# Editing an antibody Fv against UPF0235 protein A2912_02605

Target, bacterial UPF0235 protein A2912_02605 (residues unprefixed): MDILVKVIPRSSKTEIIEQKENFLKIHLKAAPEKGKANRELINFLANHFKVAKSQIEILKGLTSKNKMIRLIKNQ

Starting Fv (heavy chain H: and light chain L:, each numbered sequentially): VH: EVKLEESGGGLVQPGRSMKLSCVASGFTFSPAWMNWVRQSPEKGLEWIAQILPPNFDKETYYSDSVKGRFTISRDDSKSSVYLQMKNLRSEDMGIYYCTWEKFLPINWGQGTSVTVSS VL: DVVMTQTPLSLPVSLGDQASISCRSSQSLKNNNGSYLLHWYLQKPGQSPKLLIHRGSNRFSGVPDRFSGSGSGTDFTLKISRVEAEDLGVYFCSQVLNPFMTFGGGTKLELK

The predicted pose of the binder on its target:
């Protein structure tokens, strides 16, 4: 399943602030520095969708606030 | 079947303007990242501009070589992408491709030729 | 900006030869899961580029298994185990670090 995700870094809380079909807008506490925000995003999405972190791939937007995320289903 | 059809190219004098169009079919257009990429003998393949889906407010990005002169836009009701080119220069000459980018440019149109000549 | 450097510029071959094309990026293309944001295209004369390999080593649908991609970090290789006539043309590597993408200068695979 592929979803569009817009991230807003340096927020006071990590949370979903907008949700539509196949689209999430997410606040992240992490600074926008490469790697930290992405790790926080992956951890948050893994918990939200109840999947392992290895099931989440950033298909597009590795260094961008505008991302395409793939959720890899095992079953 | 995915189809991308560019049009609007041709001969243009330096300093003038030209607008390219791309009509897409065979996929769901609104969630697509759309790009223009040009090809010339001197520079090879060169990314020019990108426009994001409406979910990302149709944000636009430009290569430094065209920033301030070119404008990418989209009309989702017509499944179309446009490239408005102003103040054209000889270095803008080439074949312009419209690309559908799912997670990378998978589908490319046939290209439309832009010749900049006095 | 990410600079992509391809070698060689021209690769003369005989049909049935193994061919190897190199691509180097000015910065790491490693993704969050260890895959790479490095892609390979083939452009035949009079055609637009067509995708061969994505994310370093994944063959696109319909691409024969004689094509393989490998590499890590900044150094990538496309190999063709047995060159066929339909494989002739110009090969491009590219990176797609959103929003910026860049392409290598191309490698012309041509008959000796």
């Amino acid at each position: 399943m592929d979803i569009l995700v817009k991230v807003i870094p340096r927020s006071s809380k990590t949370e979903i602030i907008e949700q539509k079909e196949n689209f999430l807008k997410i606040h992240l506490k992490a600074a926008p520095e490469k790697g930290k925000a992405n790790r926080e995003l992956i951890n948050f999405l893994a918990n939200h969708f109840k999947v392992a972190k290895s099931q989440i791939e950033i298909l597009k937007g590795l260094t961008s606030k505008n991302k395409m995320i793939r959720l890899i289903k095992n079953q | 079947e995915v189809k991308l059809e560019e049009s609007g190219g041709g001969l243009v004098q330096p300093g003038r303007s030209m607008k390219l169009s791309c009509v897409a079919s065979g996929f769901t257009f609104s969630p697509a990242w759309m790009n223009w990429v040009r090809q010339s003998p001197e520079k090879g393949l060169e990314w020019i501009a990108q426009i994001l889906p409406p979910n990302f407010d149709k944000e636009t990005y430009y290569s430094d070589s065209v920033k301030g002169r070119f404008t990418i836009s989209r009309d989702d009701s017509k499944s179309s992408v446009y490239l408005q080119m102003k103040n054209l220069r000889s270095e803008d000459m080439g074949i312009y491709y419209c690309t559908w980018e799912k997670f990378l440019p998978i589908n490319w149109g046939q290209g439309t030729s832009v010749t900049v000549s006095s | 900006d990410v600079v992509m450097t391809q070698t060689p510029l021209s690769l003369p071959v005989s049909l049935g030869d193994q061919a190897s094309i190199s691509c180097r990026s000015s910065q790491s293309l490693k993704n969050n899961n260890g895959s790479y944001l490095l892609h390979w295209y083939l452009q035949k004369p009079g055609q637009s580029p067509k995708l061969l390999i994505h994310r370093g080593s994944n063959r696109f649908s319909g691409v024969p298994d004689r094509f393989s991609g490998s590499g890590s970090g900044t150094d990538f290789t496309l190999k063709i185990s047995r060159v066929e006539a339909e494989d002739l043309g110009v090969y491009f590597c590219s990176q797609v670090l959103n929003p910026f993408m860049t392409f290598g200068g191309g490698t012309k695979l041509e008959l000796k």

All structures here are predictions, and every binding outcome is computed from them rather than measured.

1. What does H:F103L/L:L37D/L:N98Y do to the starting design? H:Phe103 in CDR-H3 rests on target Leu59, L:Leu37 in CDR-L1 meets Leu62, and L:Asn98 in CDR-L3 grazes Lys60 and Thr63. Result: The round is predicted to impair binding. H:Leu103 still meets Leu59 and L:Tyr98 lies against Leu62 and Thr63, but L:Asp37 makes no lasting contact. Replacing a nonpolar partner of Leu62 with a charge may cost more than the tyrosine adds.

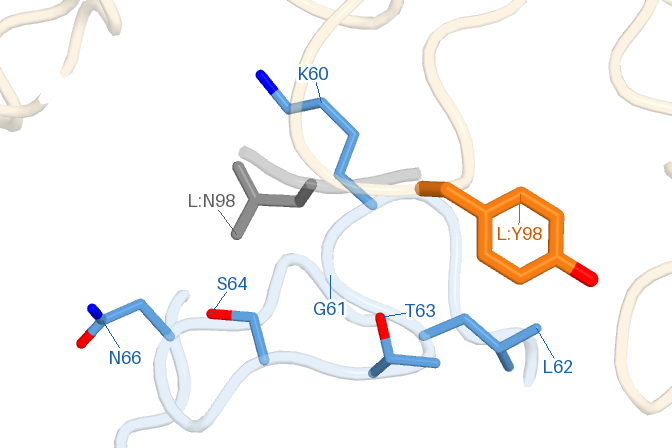
L:N98Y near target Leu62 and Thr63, with the old side chain gray, the new one orange and target residues blue. Only one of the repeated predictions is pictured each time, with dashes for its possible hydrogen bonds; the discussion ignores those that don't recur across predictions.

2. How does H:Q50K/H:E59V/L:S35T fare? In CDR-H2, H:Gln50 brushes Lys60, while H:Glu59 forms a salt bridge with Lys6 and a hydrogen bond with Asn66. L:Ser35 skims Glu57. Result: This is a poorer predicted binder. L:Thr35 hydrogen-bonds to Glu57, but neither H:Lys50 nor H:Val59 engages the target. The lost salt bridge is a likely cost, and added positive charge may suit this lysine-rich surface poorly.

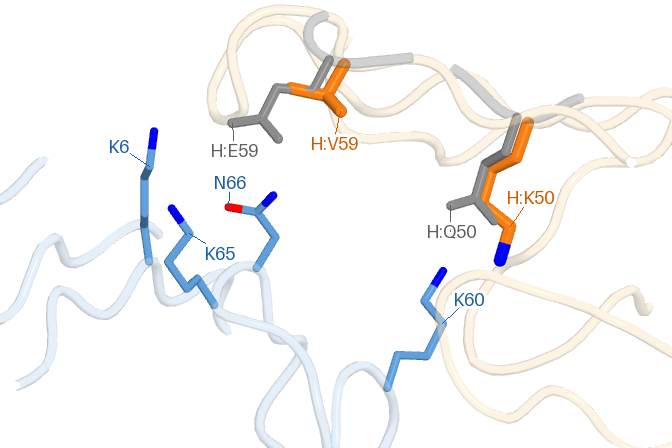
H:E59V and H:Q50K with target Lys6, Lys60 and Asn66.

3. What follows from H:F56V/H:K102R/H:F103I? H:Phe56 in CDR-H2 covers Leu4, Val5, Lys6, Phe23 and Asn66. H:Lys102 lightly touches Asp2, Lys60 and Met68, and H:Phe103 meets Leu59. Result: The calculation disfavors the variant. H:Val56 keeps only Leu4 and Phe23, H:Arg102 grazes Met68, and H:Ile103 shifts to Asp2. Valine is probably too small for the patch the ring covered.

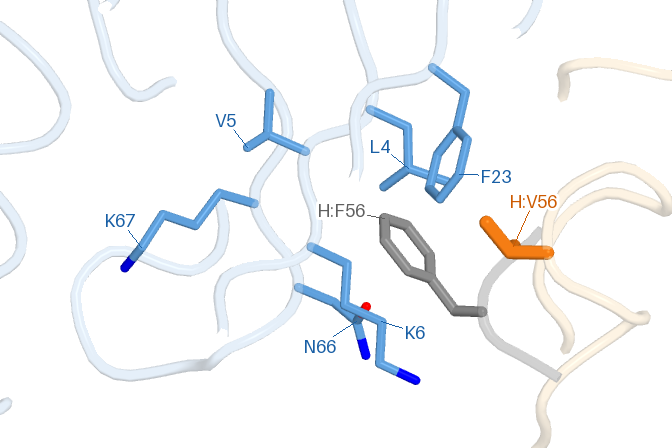
H:F56V with target Leu4, Val5, Lys6, Phe23 and Asn66.

4. What is the effect of H:Q50K/H:L52K/L:N98M? H:Leu52 in CDR-H2 sits against Asn66. H:Gln50 and L:Asn98 lie at the edge of Lys60, the latter also near Thr63. Result: Predicted binding is greatly impaired. The complex cannot be placed reliably, so no new contacts can be read. Repulsion between the added lysines and target Lys6 and Lys60 is one possible cause.

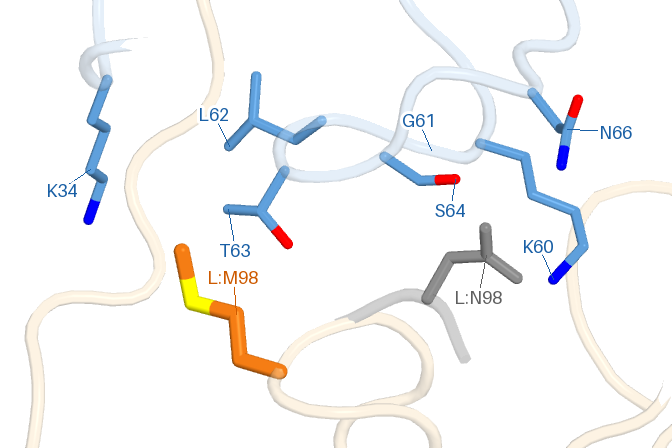
L:N98M laid onto the parent's pose, near target Lys60 and Thr63.

5. Does H:N55L/H:L104T help or hurt? H:Asn55 in CDR-H2 touches Leu4 and Phe23, while H:Leu104 in CDR-H3 has no consistent contact. Result: The pair is predicted to improve binding and becomes the parent sequence. H:Leu55 touches the same residues, H:Thr104 stays clear of the target, and H:Lys102 gains a salt bridge with Asp2. An indirect adjustment of CDR-H3 could be responsible, but neither edit is tested alone.

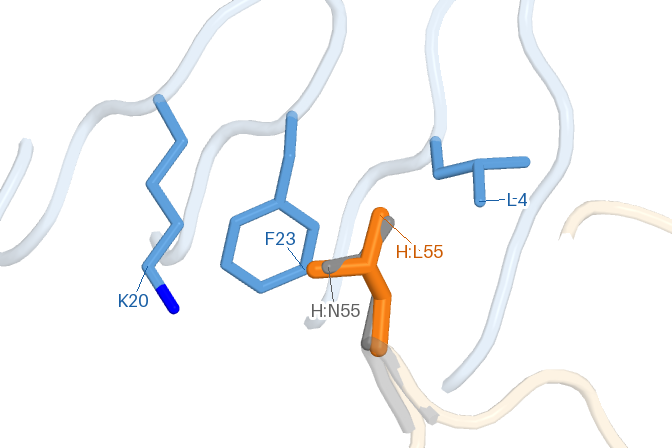
H:N55L with target Leu4, Lys20 and Phe23.

6. What happens with H:W33Q/H:F56Q/H:E101K? In the starting structure, H:Trp33 in CDR-H1 lies against Leu4, Lys60 and Met68, H:Phe56 covers the patch around Leu4 and Phe23, and H:Glu101 in CDR-H3 pairs with Lys60. Result: The variant is a far poorer predicted binder, with no dependable bound arrangement. Removing both rings and putting a positive charge opposite Lys60 plausibly undermines the center of the interface.

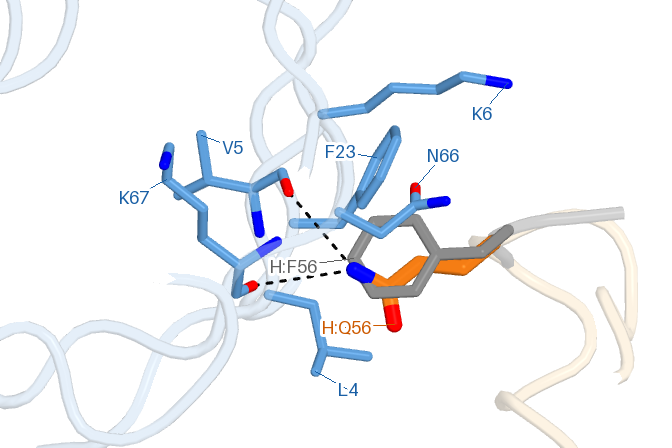
H:F56Q with target Leu4, Lys6, Phe23 and Asn66.

7. How does H:K102Y/L:V96I/L:M101D compare with the parent sequence? H:Lys102 pairs with Asp2 and touches Met68, but sits near the like-charged Arg70. In CDR-L3, L:Val96 grazes Lys60 and L:Met101 makes no lasting contact. Result: The calculation favors these edits, and all are carried forward. H:Tyr102 rests on Leu4, L:Ile96 skims Leu59 through Gly61, and L:Asp101 forms a salt bridge with Lys60. H:Trp33 also gains Asn66 and Lys67, and framework H:Tyr61 hydrogen-bonds to Asn66. Better charge matching and added aromatic contact may both contribute.

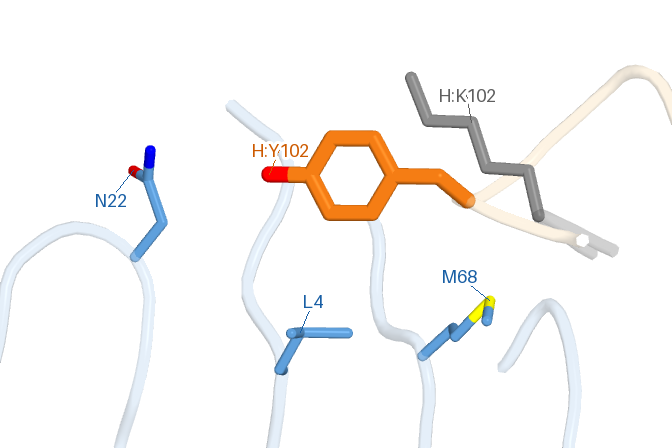
H:K102Y, with the old binder laid onto the new pose, near target Leu4, Asn22 and Met68.

8. What does H:L52V/H:E101I change? H:Leu52 meets Asn66, and H:Glu101 lies along Lys60 and forms a salt bridge with it. Result: The edits are predicted to impair binding. H:Ile101 touches Lys60 and Met68 but cannot pair with a charge. The shorter H:Val52 hardly reaches Asn66, and the H:Tyr61 hydrogen bond disappears. Nonpolar contact seems not to make up for these losses.

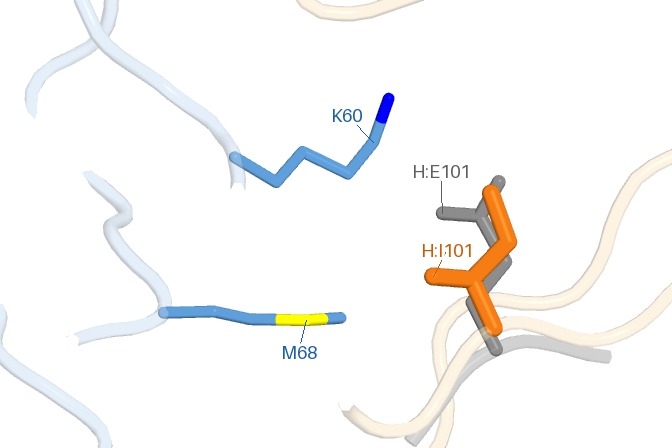
H:E101I with target Lys60 and Met68.

9. What about H:L52V/H:L55M/H:E101T? H:Leu52 contacts Asn66, H:Leu55 now contacts Phe23, and H:Glu101 pairs with Lys60. Result: The calculation strongly disfavors this combination. H:Met55 spreads over Leu4, Lys20 and Phe23, but H:Val52 loses Asn66 and H:Thr101 touches Lys60 without a salt bridge. The losses shared with round 8 suggest that H:Leu52, H:Glu101 or both matter, though the contacts do not clearly explain the larger drop.

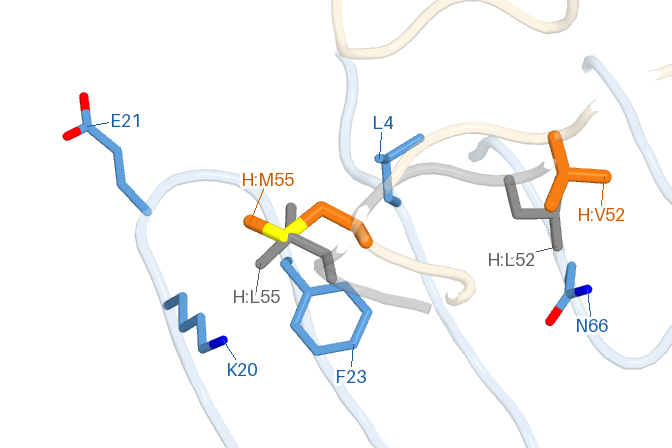
H:L55M and H:L52V with target Leu4, Lys20, Phe23 and Asn66.

10. Where does H:L55N/L:S35R lead? H:Leu55 rests on Phe23, and L:Ser35 in CDR-L1 hydrogen-bonds to Glu57. Result: This is a better predicted binder and the new parent sequence. The restored H:Asn55 keeps Phe23, while L:Arg35 lies along Glu57 and forms a salt bridge. L:Asn31 also gains a hydrogen bond to Glu57, and H:Phe103 reaches Ile69. The charge pair is the likeliest explanation, and the leucine from round 5 appears dispensable.

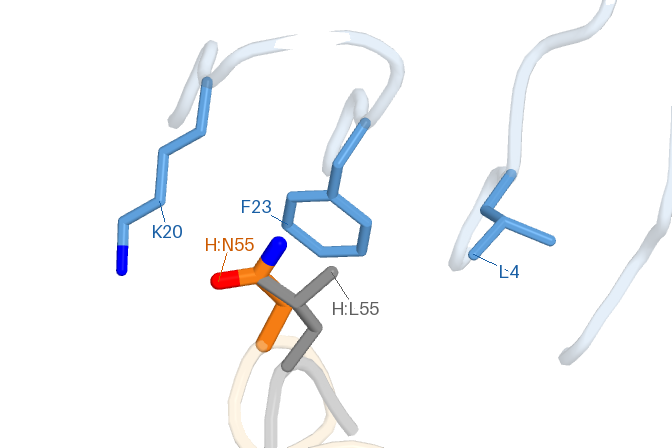
H:L55N with target Leu4, Lys20 and Phe23.

11. What comes of H:Y102W/L:N31F/L:F100Y? H:Tyr102 meets Leu4, and L:Phe100 brushes Lys60. L:Asn31 in CDR-L1 touches Leu62 and hydrogen-bonds to Glu57 and the Ile58 backbone. Result: A large impairment of binding is predicted. H:Trp102 adds Asn22, and L:Tyr100 still only brushes Lys60. L:Phe31 touches Glu57, Ile58 and Leu62 but offers no side-chain hydrogen bonds. Neighboring L:Asn32 and L:Asn33 also lose their bonds to the backbone of Ser54, Ile56 and Ile58, so the ring probably disrupts a whole polar network.

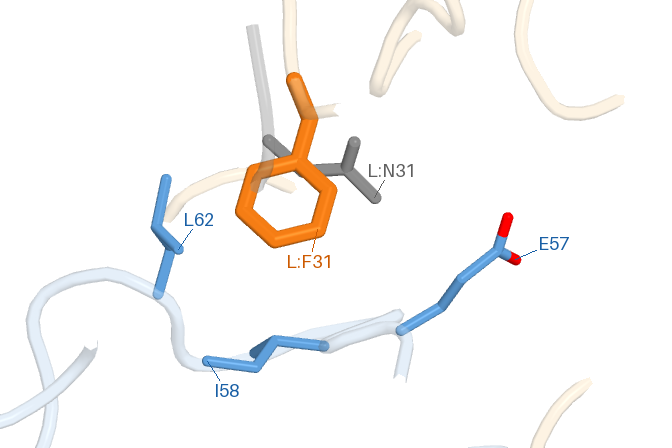
L:N31F with target Glu57, Ile58 and Leu62.

12. How does the calculation treat H:D57E/L:S57T? H:Asp57 in CDR-H2 grazes Lys6 and Lys25, and L:Ser57 in CDR-L2 has no regular contact. Result: Predicted binding is essentially unchanged, so the parent sequence stays. The longer H:Glu57 forms a salt bridge with Lys25, while L:Thr57 remains out of contact. A charge pair at the rim may gain little because water competes for both partners.

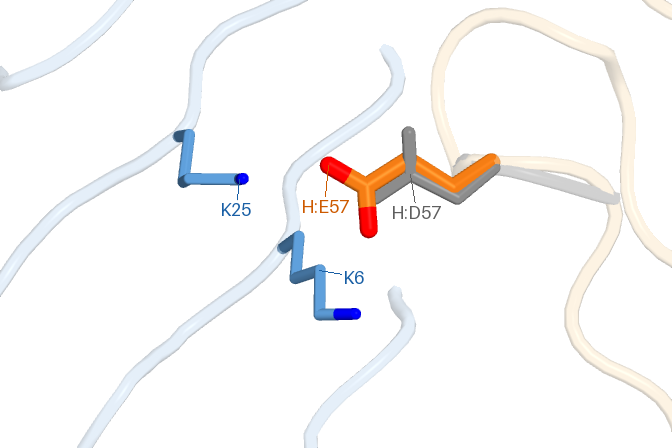
H:D57E with target Lys6 and Lys25.

13. What does L:F60Y/L:N98Q do? L:Phe60 in CDR-L2 stays off the target, and L:Asn98 skims Lys60, Gly61, Thr63 and Ser64. Result: The calculation has no clear preference, and neither edit is kept. L:Tyr60 makes no contact and L:Gln98 remains marginal, although L:Leu97 gains contact with Thr63. Conservative changes at loosely engaged positions seem to matter little.

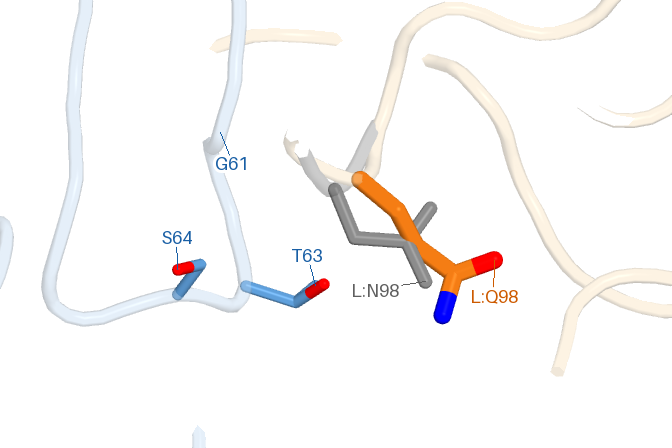
L:N98Q with target Gly61, Thr63 and Ser64.

14. What is predicted for H:F103R/L:I96E? H:Phe103 now spans Asp2, Ile3, Leu4, Met68 and Ile69, while L:Ile96 lightly touches Leu59 through Gly61. Result: The variant is a poorer predicted binder. H:Arg103 pairs with Asp2 and L:Glu96 with Lys60, but the arginine gives up the nonpolar patch and approaches Arg70. H:Trp33 and H:Tyr61 also lose Asn66. The new salt bridges apparently do not repay the lost packing.

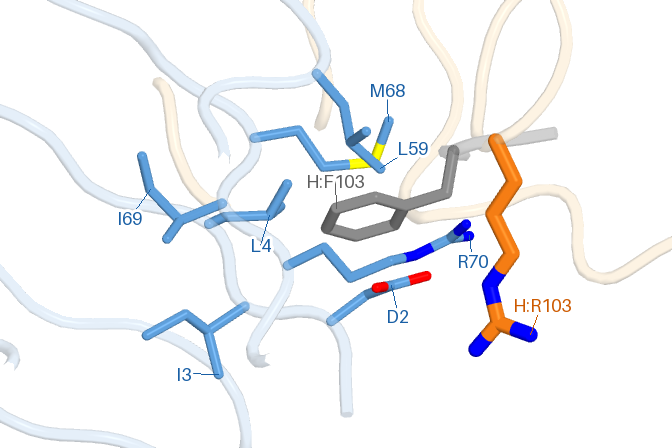
H:F103R with target Asp2, Leu4, Met68, Ile69 and Arg70.

15. How does H:N55Y/H:F103K fare? H:Asn55 touches Phe23, and H:Phe103 covers Asp2 through Leu4, Met68 and Ile69. Result: The pair is heavily disfavored by the calculation. H:Tyr55 reaches Leu4, Lys20 and Phe23, but H:Lys103 retains only Asp2, with no salt bridge. Uncovering the nonpolar patch is again a likely cost, though a penalty from the bulky tyrosine cannot be excluded.

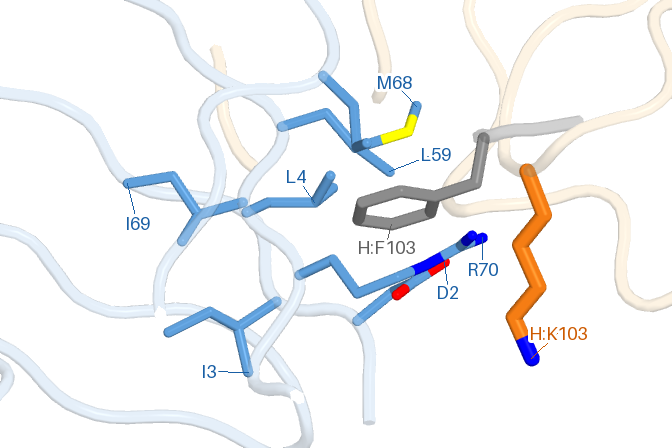
H:F103K with target Asp2, Leu4, Met68 and Ile69.

16. What is the effect of H:P53N/L:I96F/L:N98Q? H:Pro53 in CDR-H2 has no lasting contact. L:Ile96 brushes Leu59 through Gly61, and L:Asn98 skims Lys60, Gly61, Thr63 and Ser64. Result: Binding is predicted to improve, and these edits enter the parent sequence. L:Phe96 lies against Lys60 and makes a backbone hydrogen bond with Gly61, while H:Asn53 grazes Leu4 and L:Gln98 stays peripheral. L:Leu97 gains a hydrogen bond to Thr63, and L:Pro99 meets Asn66. Since L:N98Q showed no benefit in round 13, a ring that seats CDR-L3 more closely is a plausible cause, though H:P53N may contribute.

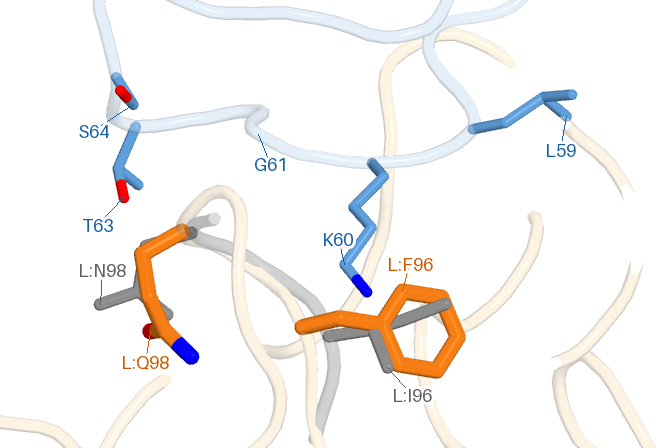
L:I96F and L:N98Q with target Lys60, Gly61, Thr63 and Ser64.

17. What happens with L:L97F/L:Q98S? L:Leu97 rests on Leu62 and Thr63, and its backbone hydrogen-bonds with Gly61 through Thr63. L:Gln98 lightly touches the same loop. Result: This is about as good a predicted binder as the parent sequence, which is retained. L:Phe97 keeps the packing and a bond to Thr63 but loses the backbone-to-backbone bonds, and L:Ser98 only grazes Thr63. The contacts do not explain why these losses cost so little.

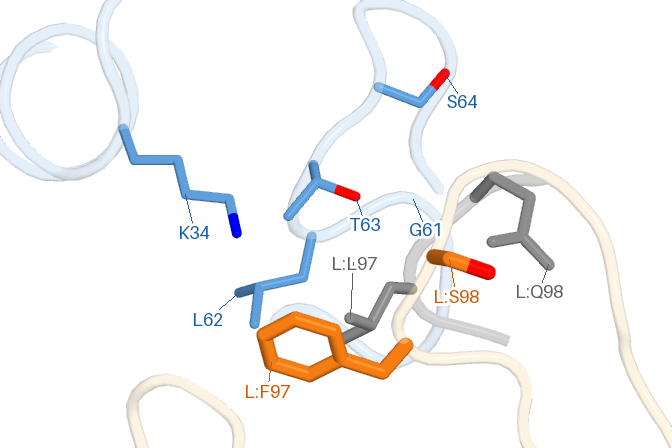
L:L97F and L:Q98S with target Gly61, Leu62 and Thr63.

18. What follows from H:F56R/H:Y102S/H:F103L? All three original rings touch Leu4. H:Phe56 also covers Val5, Lys6, Phe23 and Asn66, and H:Phe103 covers Asp2, Ile3, Met68 and Ile69. Result: The edits are predicted to impair binding severely. H:Arg56 keeps Phe23 and hydrogen-bonds to Asn66, but lies against the like-charged Lys6. H:Ser102 hardly reaches Asp2 and Met68, and H:Leu103 keeps only Asp2. None of the replacements covers Leu4, which probably accounts for much of the loss.

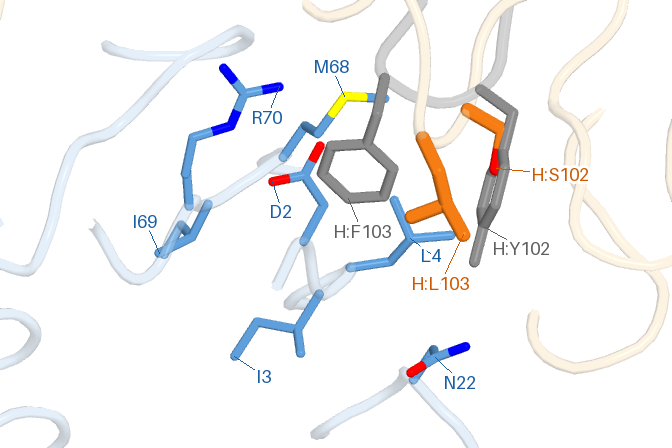
H:F103L and H:Y102S with target Asp2, Leu4, Met68 and Ile69.

The best design overall comes from round 16. It carries H:P53N/H:K102Y/H:L104T/L:S35R/L:V96F/L:N98Q/L:M101D and is a far better predicted binder than the start, with a confidently modelled interface.

Final sequence: VH: EVKLEESGGGLVQPGRSMKLSCVASGFTFSPAWMNWVRQSPEKGLEWIAQILNPNFDKETYYSDSVKGRFTISRDDSKSSVYLQMKNLRSEDMGIYYCTWEYFTPINWGQGTSVTVSS VL: DVVMTQTPLSLPVSLGDQASISCRSSQSLKNNNGRYLLHWYLQKPGQSPKLLIHRGSNRFSGVPDRFSGSGSGTDFTLKISRVEAEDLGVYFCSQFLQPFDTFGGGTKLELK

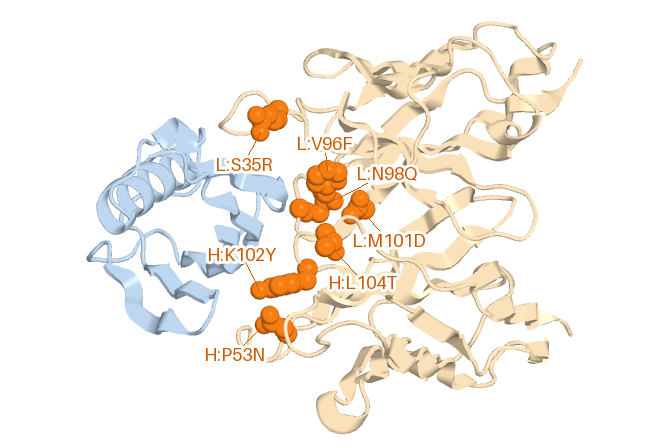
The whole final complex, with the target pale blue, the binder pale orange and side chains that differ from the start as orange spheres.

What does this target want from a binder? Because every round combines edits, the preferences at single positions are inferences. The predictions favor aromatic cover over the strand surface formed by Leu4, Phe23, Met68 and Ile69, supplied by H:Trp33, H:Phe56, H:Tyr102 and H:Phe103, with H:Leu52 and H:Tyr61 reaching Asn66. They favor acids opposite the central lysines: H:Glu59 for Lys6, and H:Glu101 and L:Asp101 for Lys60. Target Glu57 suits the positive charges of L:Arg35 and L:Arg55, while the backbone from Ser54 to Ile58 suits the small hydrogen-bonding side chains of L:Asn31, L:Asn32 and L:Asn33. Along Leu59 through Thr63, nonpolar side chains at L:37, L:96 and L:97 are favored.

The predictions argue against shrinking or charging the heavy-chain aromatics, removing the central acids, adding positive charge near Lys6, Lys60 or Arg70, and putting a ring at L:31. An extra salt bridge brings little predicted benefit at the rim and does not appear to compensate for lost nonpolar packing.